# Nanobody mutations against a Clostridium DUF1659 protein

The site on this DUF1659 domain-containing protein from Clostridium mixes greasy side chains on helices and strands with polar backbone and charged residues. A binder has to cover nonpolar surface without leaving buried polar groups unpaired. Effects on binding are model predictions here, as are the structures, and experiments might disagree.

Target sequence: MAANATKFQTTMQLVYTTGKGGNGKDISKTIKFSKVDLSASDDNIYVVGNALASLMSVTVTAIEKVDYSKVLNQ

Starting nanobody (VHH): QVQLVESGGGLVQAGGSLRLSCAASGAISSFIIMTWFRQAPGKEREFVAAVSNRGGRTTYLPSVKGRFTISRDNAKNTVYLQMSSLKPEDTAVYYCGGIRPLGSDLSEAETYWGQGTQVTVSS

A model of the two together, with the target as the first chain:
Amino acid sequence: MAANATKFQTTMQLVYTTGKGGNGKDISKTIKFSKVDLSASDDNIYVVGNALASLMSVTVTAIEKVDYSKVLNQ
Amino acid sequence: QVQLVESGGGLVQAGGSLRLSCAASGAISSFIIMTWFRQAPGKEREFVAAVSNRGGRTTYLPSVKGRFTISRDNAKNTVYLQMSSLKPEDTAVYYCGGIRPLGSDLSEAETYWGQGTQVTVSS
């Protein structure tokens, strides 16, 4: 009952499409941005993610925040 | 490793102008995006502006659009933020940032930050 998660890393990921596959479905790719500030708000990540998508001229289907945590028995 | 150093901050009266500079210790042509963020006391860091690798595309925080202009000069390894029509609400520490791909395929990128320069807009 004493396990706790402690966040140690956050990444932001843009999921975007680059075209159609042989079956007519979109080809999806992801770019990962490491070393994001651990305290970054979801709103700030959303604003930055959309700014990046606009500058890269890609169709973004998702902006993802991925937190990495250690789970330790305390 | 590339270091980013901001300069050009200071005290200015409302309605005034400042030009911030961000000098890089290495080639900024490897950065796909250069940015400016700001942080007022007691607030989180806020996006202000970004510019693409070759400077052809820009995006801005809506409250500064039309007043601020971001640019980059890859030959001088410098990013600029021209600020005009400054308001007291623009008072903050301004941070230069950049995004550099870790490989040729853009599957992963790193973010870089400078130390910040203070801008204070008085009434």

Numbering runs sequentially along each chain and follows no antibody scheme. Mutations were always in the nanobody, and each mutant was compared with the parent sequence, the best design up to that point. The starting design had no reliable pose on the target.

1. With I99V, S107L and A109L in CDR3, the first mutant ranked about level with the parent sequence. All three new side chains were aliphatic, but neither design docked convincingly, so there were no contacts to interpret.

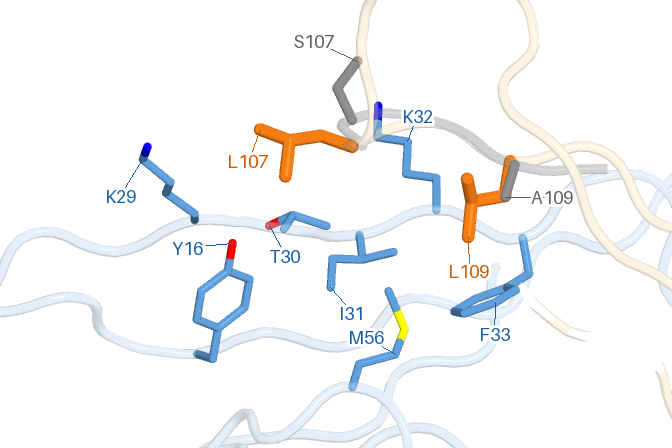
A109L and S107L near target I31, K32, F33 and M56, with old side chains gray, new ones orange and target residues blue. Each close-up shows one of several predicted models, with close polar atoms joined by dashes; the text counts only contacts that most of the models share.

2. A50L in CDR2, with L106F and A109Q in CDR3, ranked lower. Each mutation added bulk, but the pose remained uncertain and the drop had no visible structural cause.

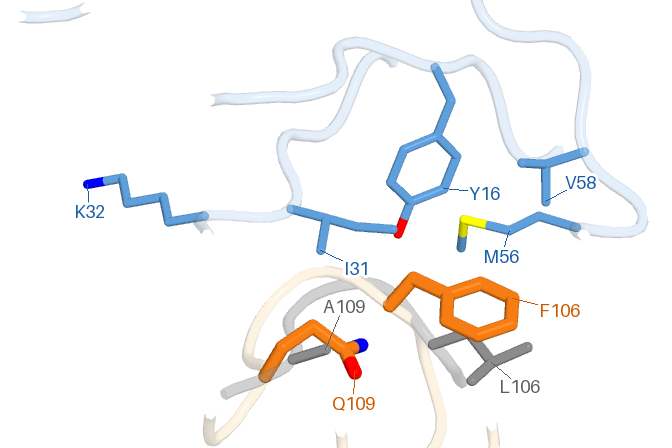
A109Q and L106F near target I31, K32 and M56, with the old binder laid onto the new pose.

3. Combining R57G in CDR2 with L106R and A109I also gave a lower rank. A positive charge left one loop and appeared in another, again without a dependable binding mode to explain the result.

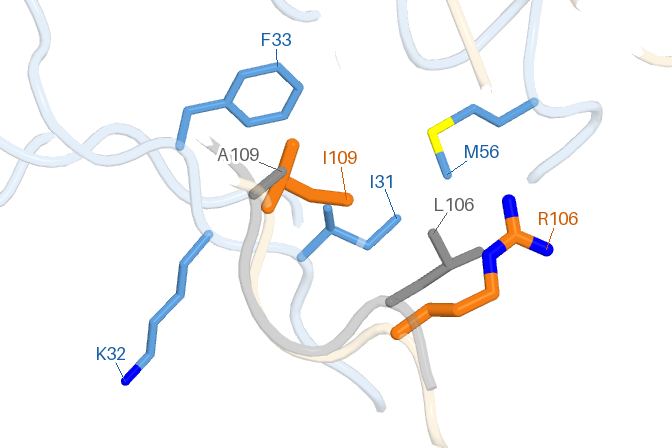
A109I and L106R near target I31, K32, F33 and M56.

4. V51R in CDR2 left the rank essentially unchanged. The arginine only grazed target L55, and the starting design remained the parent sequence.

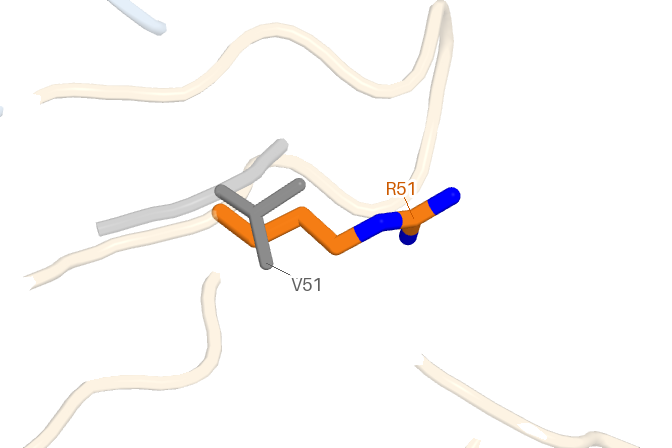
V51R, with no target residue close enough to draw.

5. T111W in CDR3 ranked higher and was carried forward. Where the threonine design had no settled pose, the tryptophan lay against target F33, K35, V36 and V48, and its backbone hydrogen-bonded to that of target S34. The broad indole probably anchored the loop by covering nonpolar surface that threonine was too small to span.

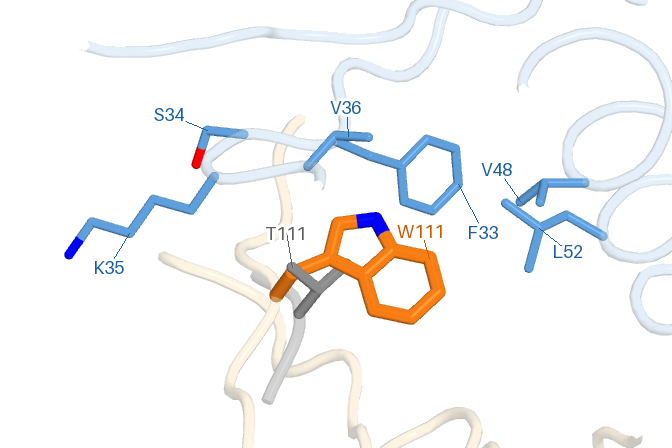
T111W among target F33, S34, K35, V36, V48 and L52.

6. R57S in CDR2 made little difference to the rank. The arginine had rested on target L55 and hydrogen-bonded to its backbone and to target S57, whereas serine merely brushed L55. Those bonds apparently added little, as is common where water competes for the same partners.

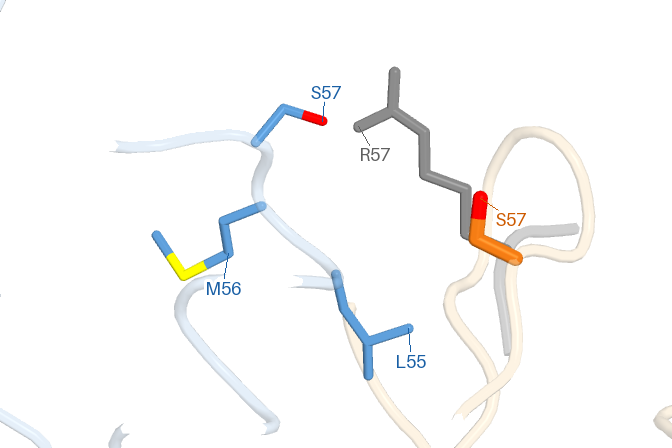
R57S beside target L55, M56 and S57.

7. The L106F mutant ranked alongside the parent sequence. Leucine and phenylalanine both made only glancing contact with target I31, so the ring found little to cover from this part of CDR3.

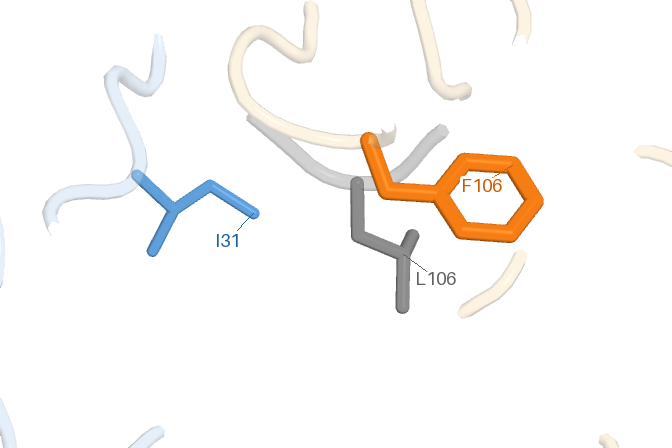
L106F near target I31.

8. A109Y raised the rank and joined T111W in the parent sequence. The alanine had already touched target F33 and made backbone hydrogen bonds with target K32 and S34. Tyrosine kept these and reached target I31 and M56, while I32 and I33 in the binder's CDR1 also gained contact with M56. The ring seemed to extend the hydrophobic contact beside an existing backbone pairing.

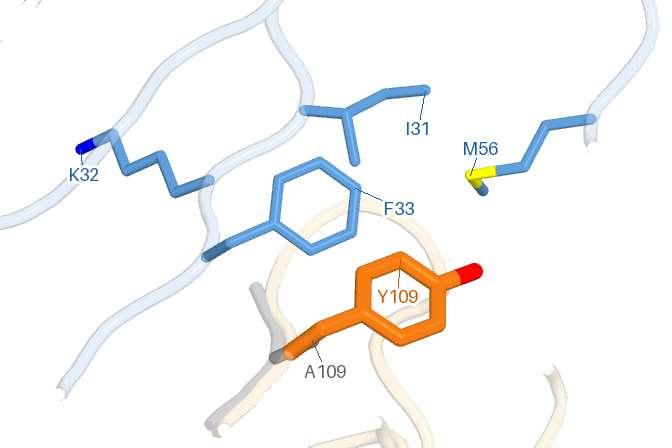
A109Y against target I31, K32, F33 and M56.

9. Together, I33Y, I99N and Y109L ranked about the same as the parent sequence. Binder Y33 traded target M56 for F33, N99 lost target L52, and L109 kept its backbone bonds but fell short of M56. Binder I32 also lost M56, and binder R57 and W113 each lost a hydrogen bond. The contacts did not explain why the rank held, and the mutations were not kept.

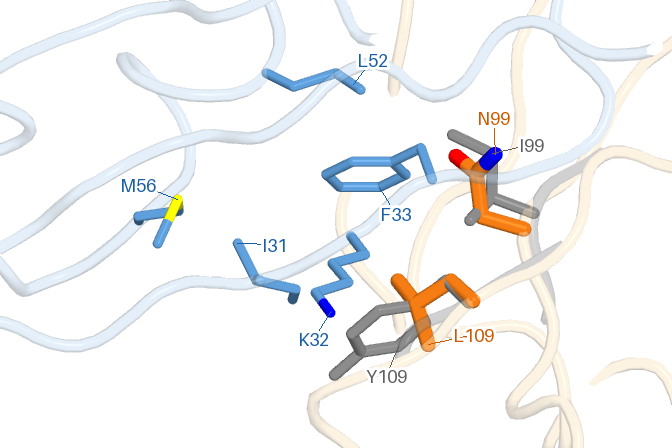
Y109L and I99N near target I31, F33, L52 and M56.

10. Y109R lowered the rank. Arginine preserved the backbone bonds and the packing on target I31 and F33, and binder W111 picked up F33, but binder residues 109 and 32 both lost target M56. The leucine mutant had lost those too, so a likelier cost was placing a charge among nonpolar side chains.

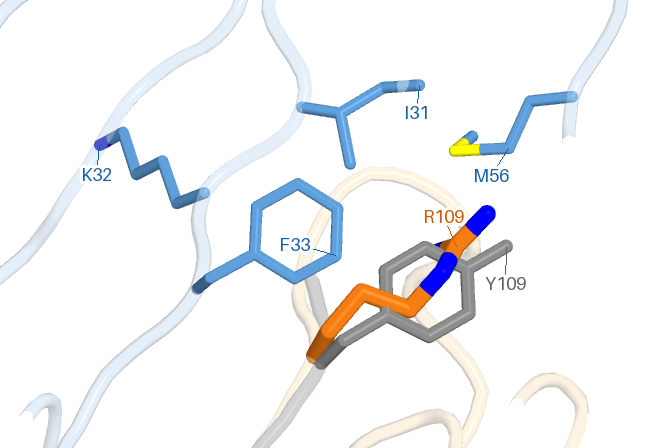
Y109R beside target I31, K32, F33 and M56.

11. I32H in CDR1 had no appreciable effect on the rank. The isoleucine had leaned on target M56, while histidine made no lasting contact, suggesting that this interaction was dispensable.

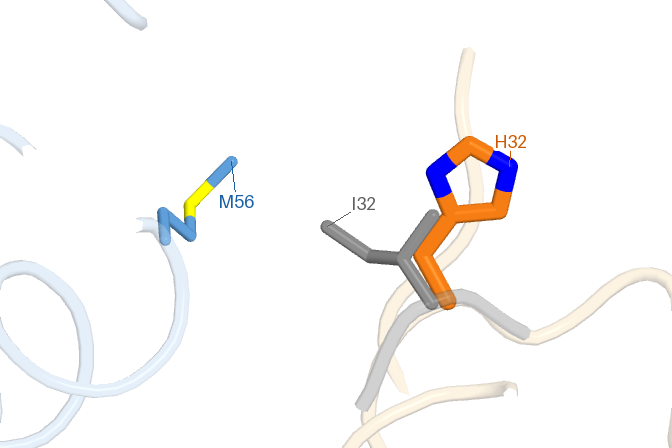
I32H near target M56.

12. The mutant carrying I32Y, Y109A and W111M ranked far lower. No reliable pose remained, so the packing and backbone bonds of binder Y109 and W111 could no longer be assigned. Removing both aromatic rings was the probable cause, although the three mutations were not separated.

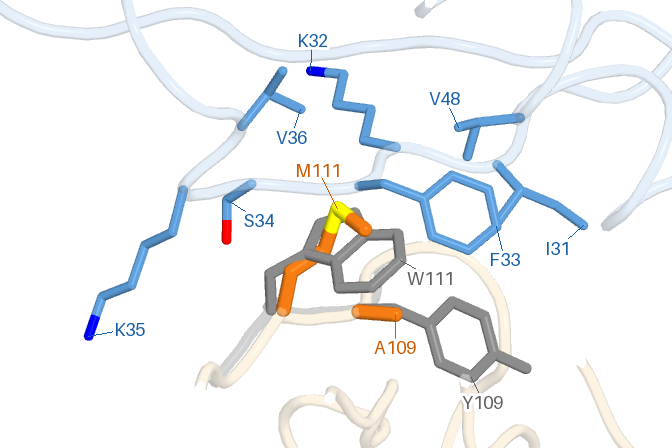
Y109A and W111M with target I31 through V36 and V48.

13. Y109W ranked below the parent sequence. Tryptophan reached the same target residues, I31, F33 and M56, and kept the backbone bonds. Only binder I32's apparently dispensable contact with M56 disappeared, so the contacts left the drop unexplained. The larger ring may have fitted less comfortably.

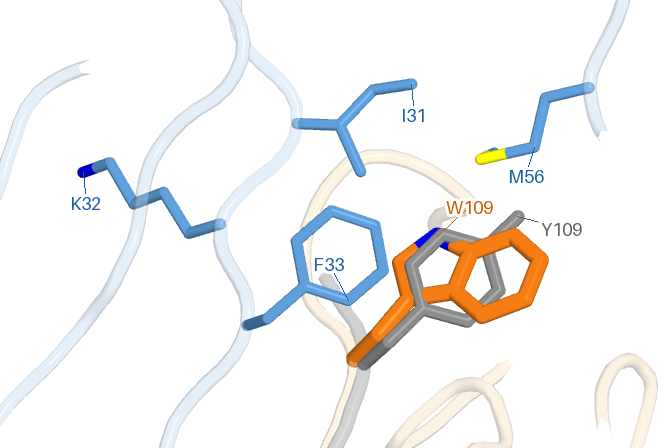
Y109W against target I31, K32, F33 and M56.

14. A lower rank followed I99V, G103S and W111I, all in CDR3. I111 held the backbone bond to target S34 but lost the packing on target K35, V36 and V48. V99 lost target L52, residue 103 still made no steady contact, and binder R57 gained a bond to the target L55 backbone. Losing the indole plausibly mattered most, though it was not tested alone.

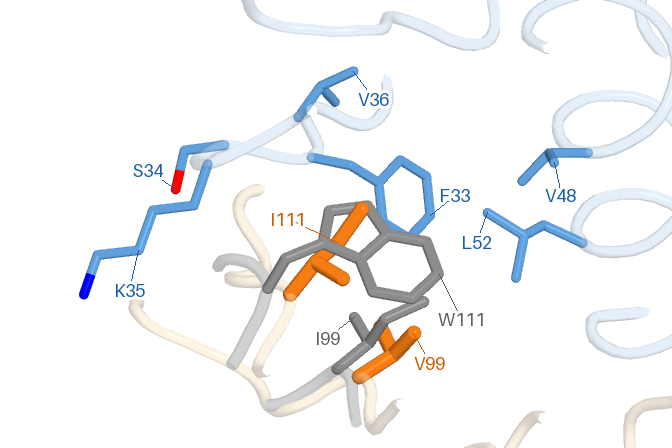
W111I and I99V near target F33, K35, V36, V48 and L52.

15. S52R in CDR2, with I99V and L106G, ranked higher and became the parent sequence. Serine had scarcely reached target L55, whereas arginine hydrogen-bonded to its backbone. V99 kept target F33 but lost L52, and G106 skimmed target I31. Binder W111 gained F33, while binder E108 lost target K32. The new bond or a more flexible CDR3 may have helped, but no single mutation could be credited.

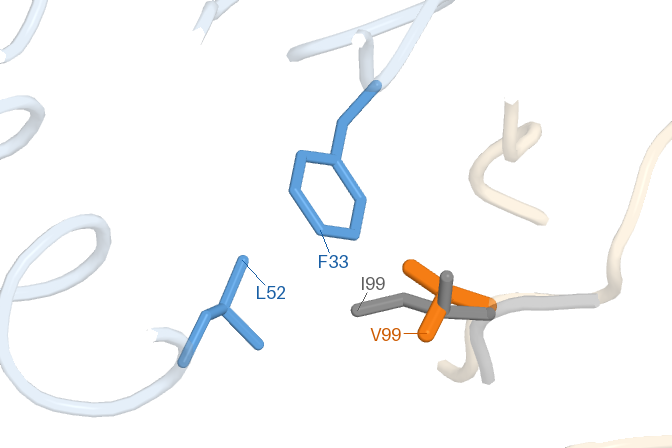
I99V beside target F33 and L52.

16. After R100K in CDR3, the rank stayed about where it was. The positive charge was conserved, and neither side chain engaged the target consistently.

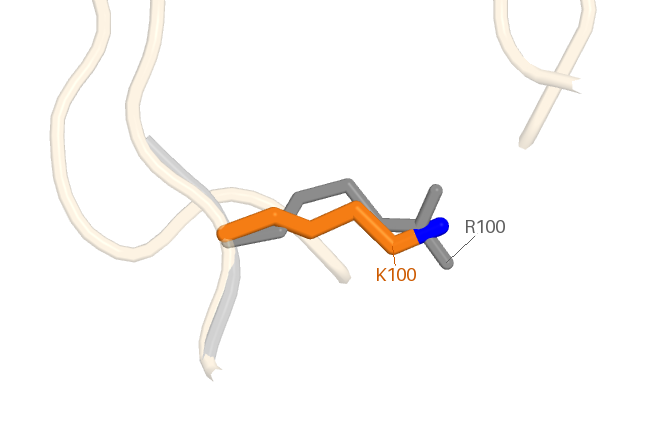
R100K, with no target residue near enough to show.

17. I32A, N53I and G103T, one in each CDR, ranked higher and were all retained. A32 gave up target M56, and residues 53 and 103 had no steady contact before or after. Binder F47, in the framework, gained packing on target V48. The benefit may have come indirectly through loop shape, but the contacts did not identify its source.

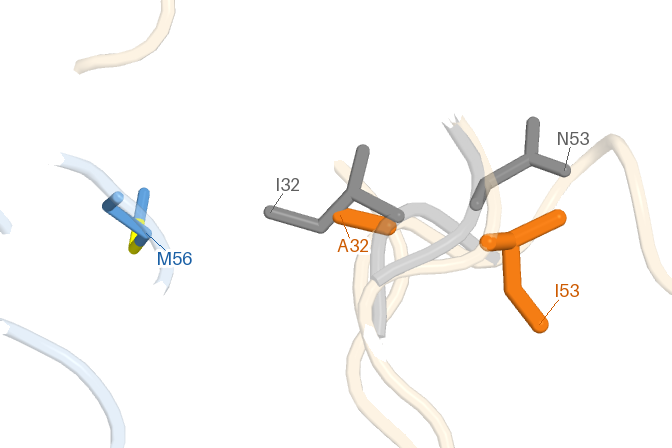
I32A and N53I, shown with target M56.

18. R57W ranked on a par with the parent sequence and was not kept. Arginine had packed on target L55 and bonded to the target S54 backbone, while tryptophan made only faint contact with L55. As with serine earlier, the position seemed tolerant of replacement.

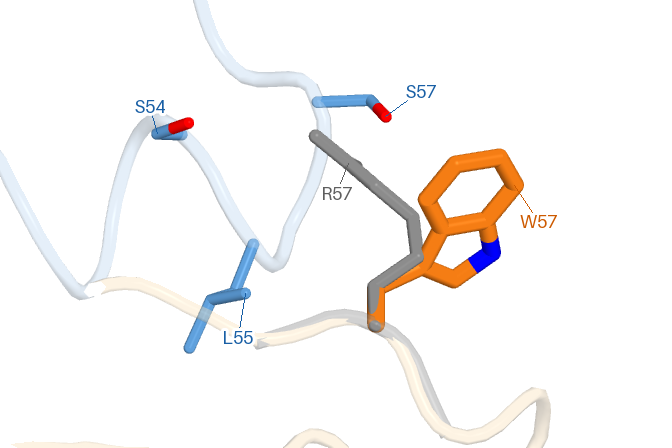
R57W near target S54, L55 and S57.

The best design was mutant 17, carrying I32A, S52R, N53I, I99V, G103T, L106G, A109Y and T111W. It ranked far higher than the start and had a confidently predicted interface.

Final sequence: QVQLVESGGGLVQAGGSLRLSCAASGAISSFAIMTWFRQAPGKEREFVAAVRIRGGRTTYLPSVKGRFTISRDNAKNTVYLQMSSLKPEDTAVYYCGGVRPLTSDGSEYEWYWGQGTQVTVSS

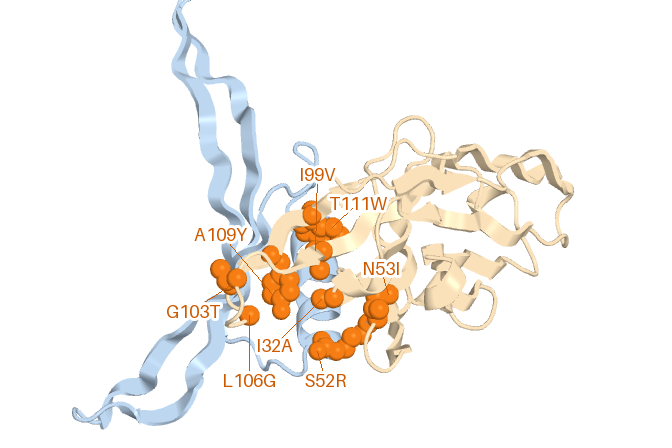
The final complex, with the target pale blue, the binder pale orange and side chains that differ from the start as orange spheres.

The predictions favor a CDR3 that pairs its backbone with target K32 and S34, through binder residues 107, 109 and 111, while covering the adjoining hydrophobic surface. Position 111 did best with tryptophan, spanning target F33, K35, V36 and V48. Position 109 did best with tyrosine, against target I31, F33 and M56, although leucine was tolerated alongside other mutations.

Around this center, the modelled interface used nonpolar packing from binder I33 on target L52, L55 and M56, and from V99 on F33. Binder F37, F47 and T59 together covered the helical residues V47, V48, A51 and L55. Polar contacts completed it: binder R45 and E110 formed salt bridges with target D37 and K35, respectively, and binder E44 and W113 hydrogen-bonded to target S41 and the K35 backbone. Most of these supporting positions were never mutated, so their preferences remain untested.

The predictions argue against arginine or tryptophan at 109, against a smaller side chain at 111, and especially against removing both rings together. They offer little reason to add bulk at 57 or 106, or to preserve the contact between binder residue 32 and target M56.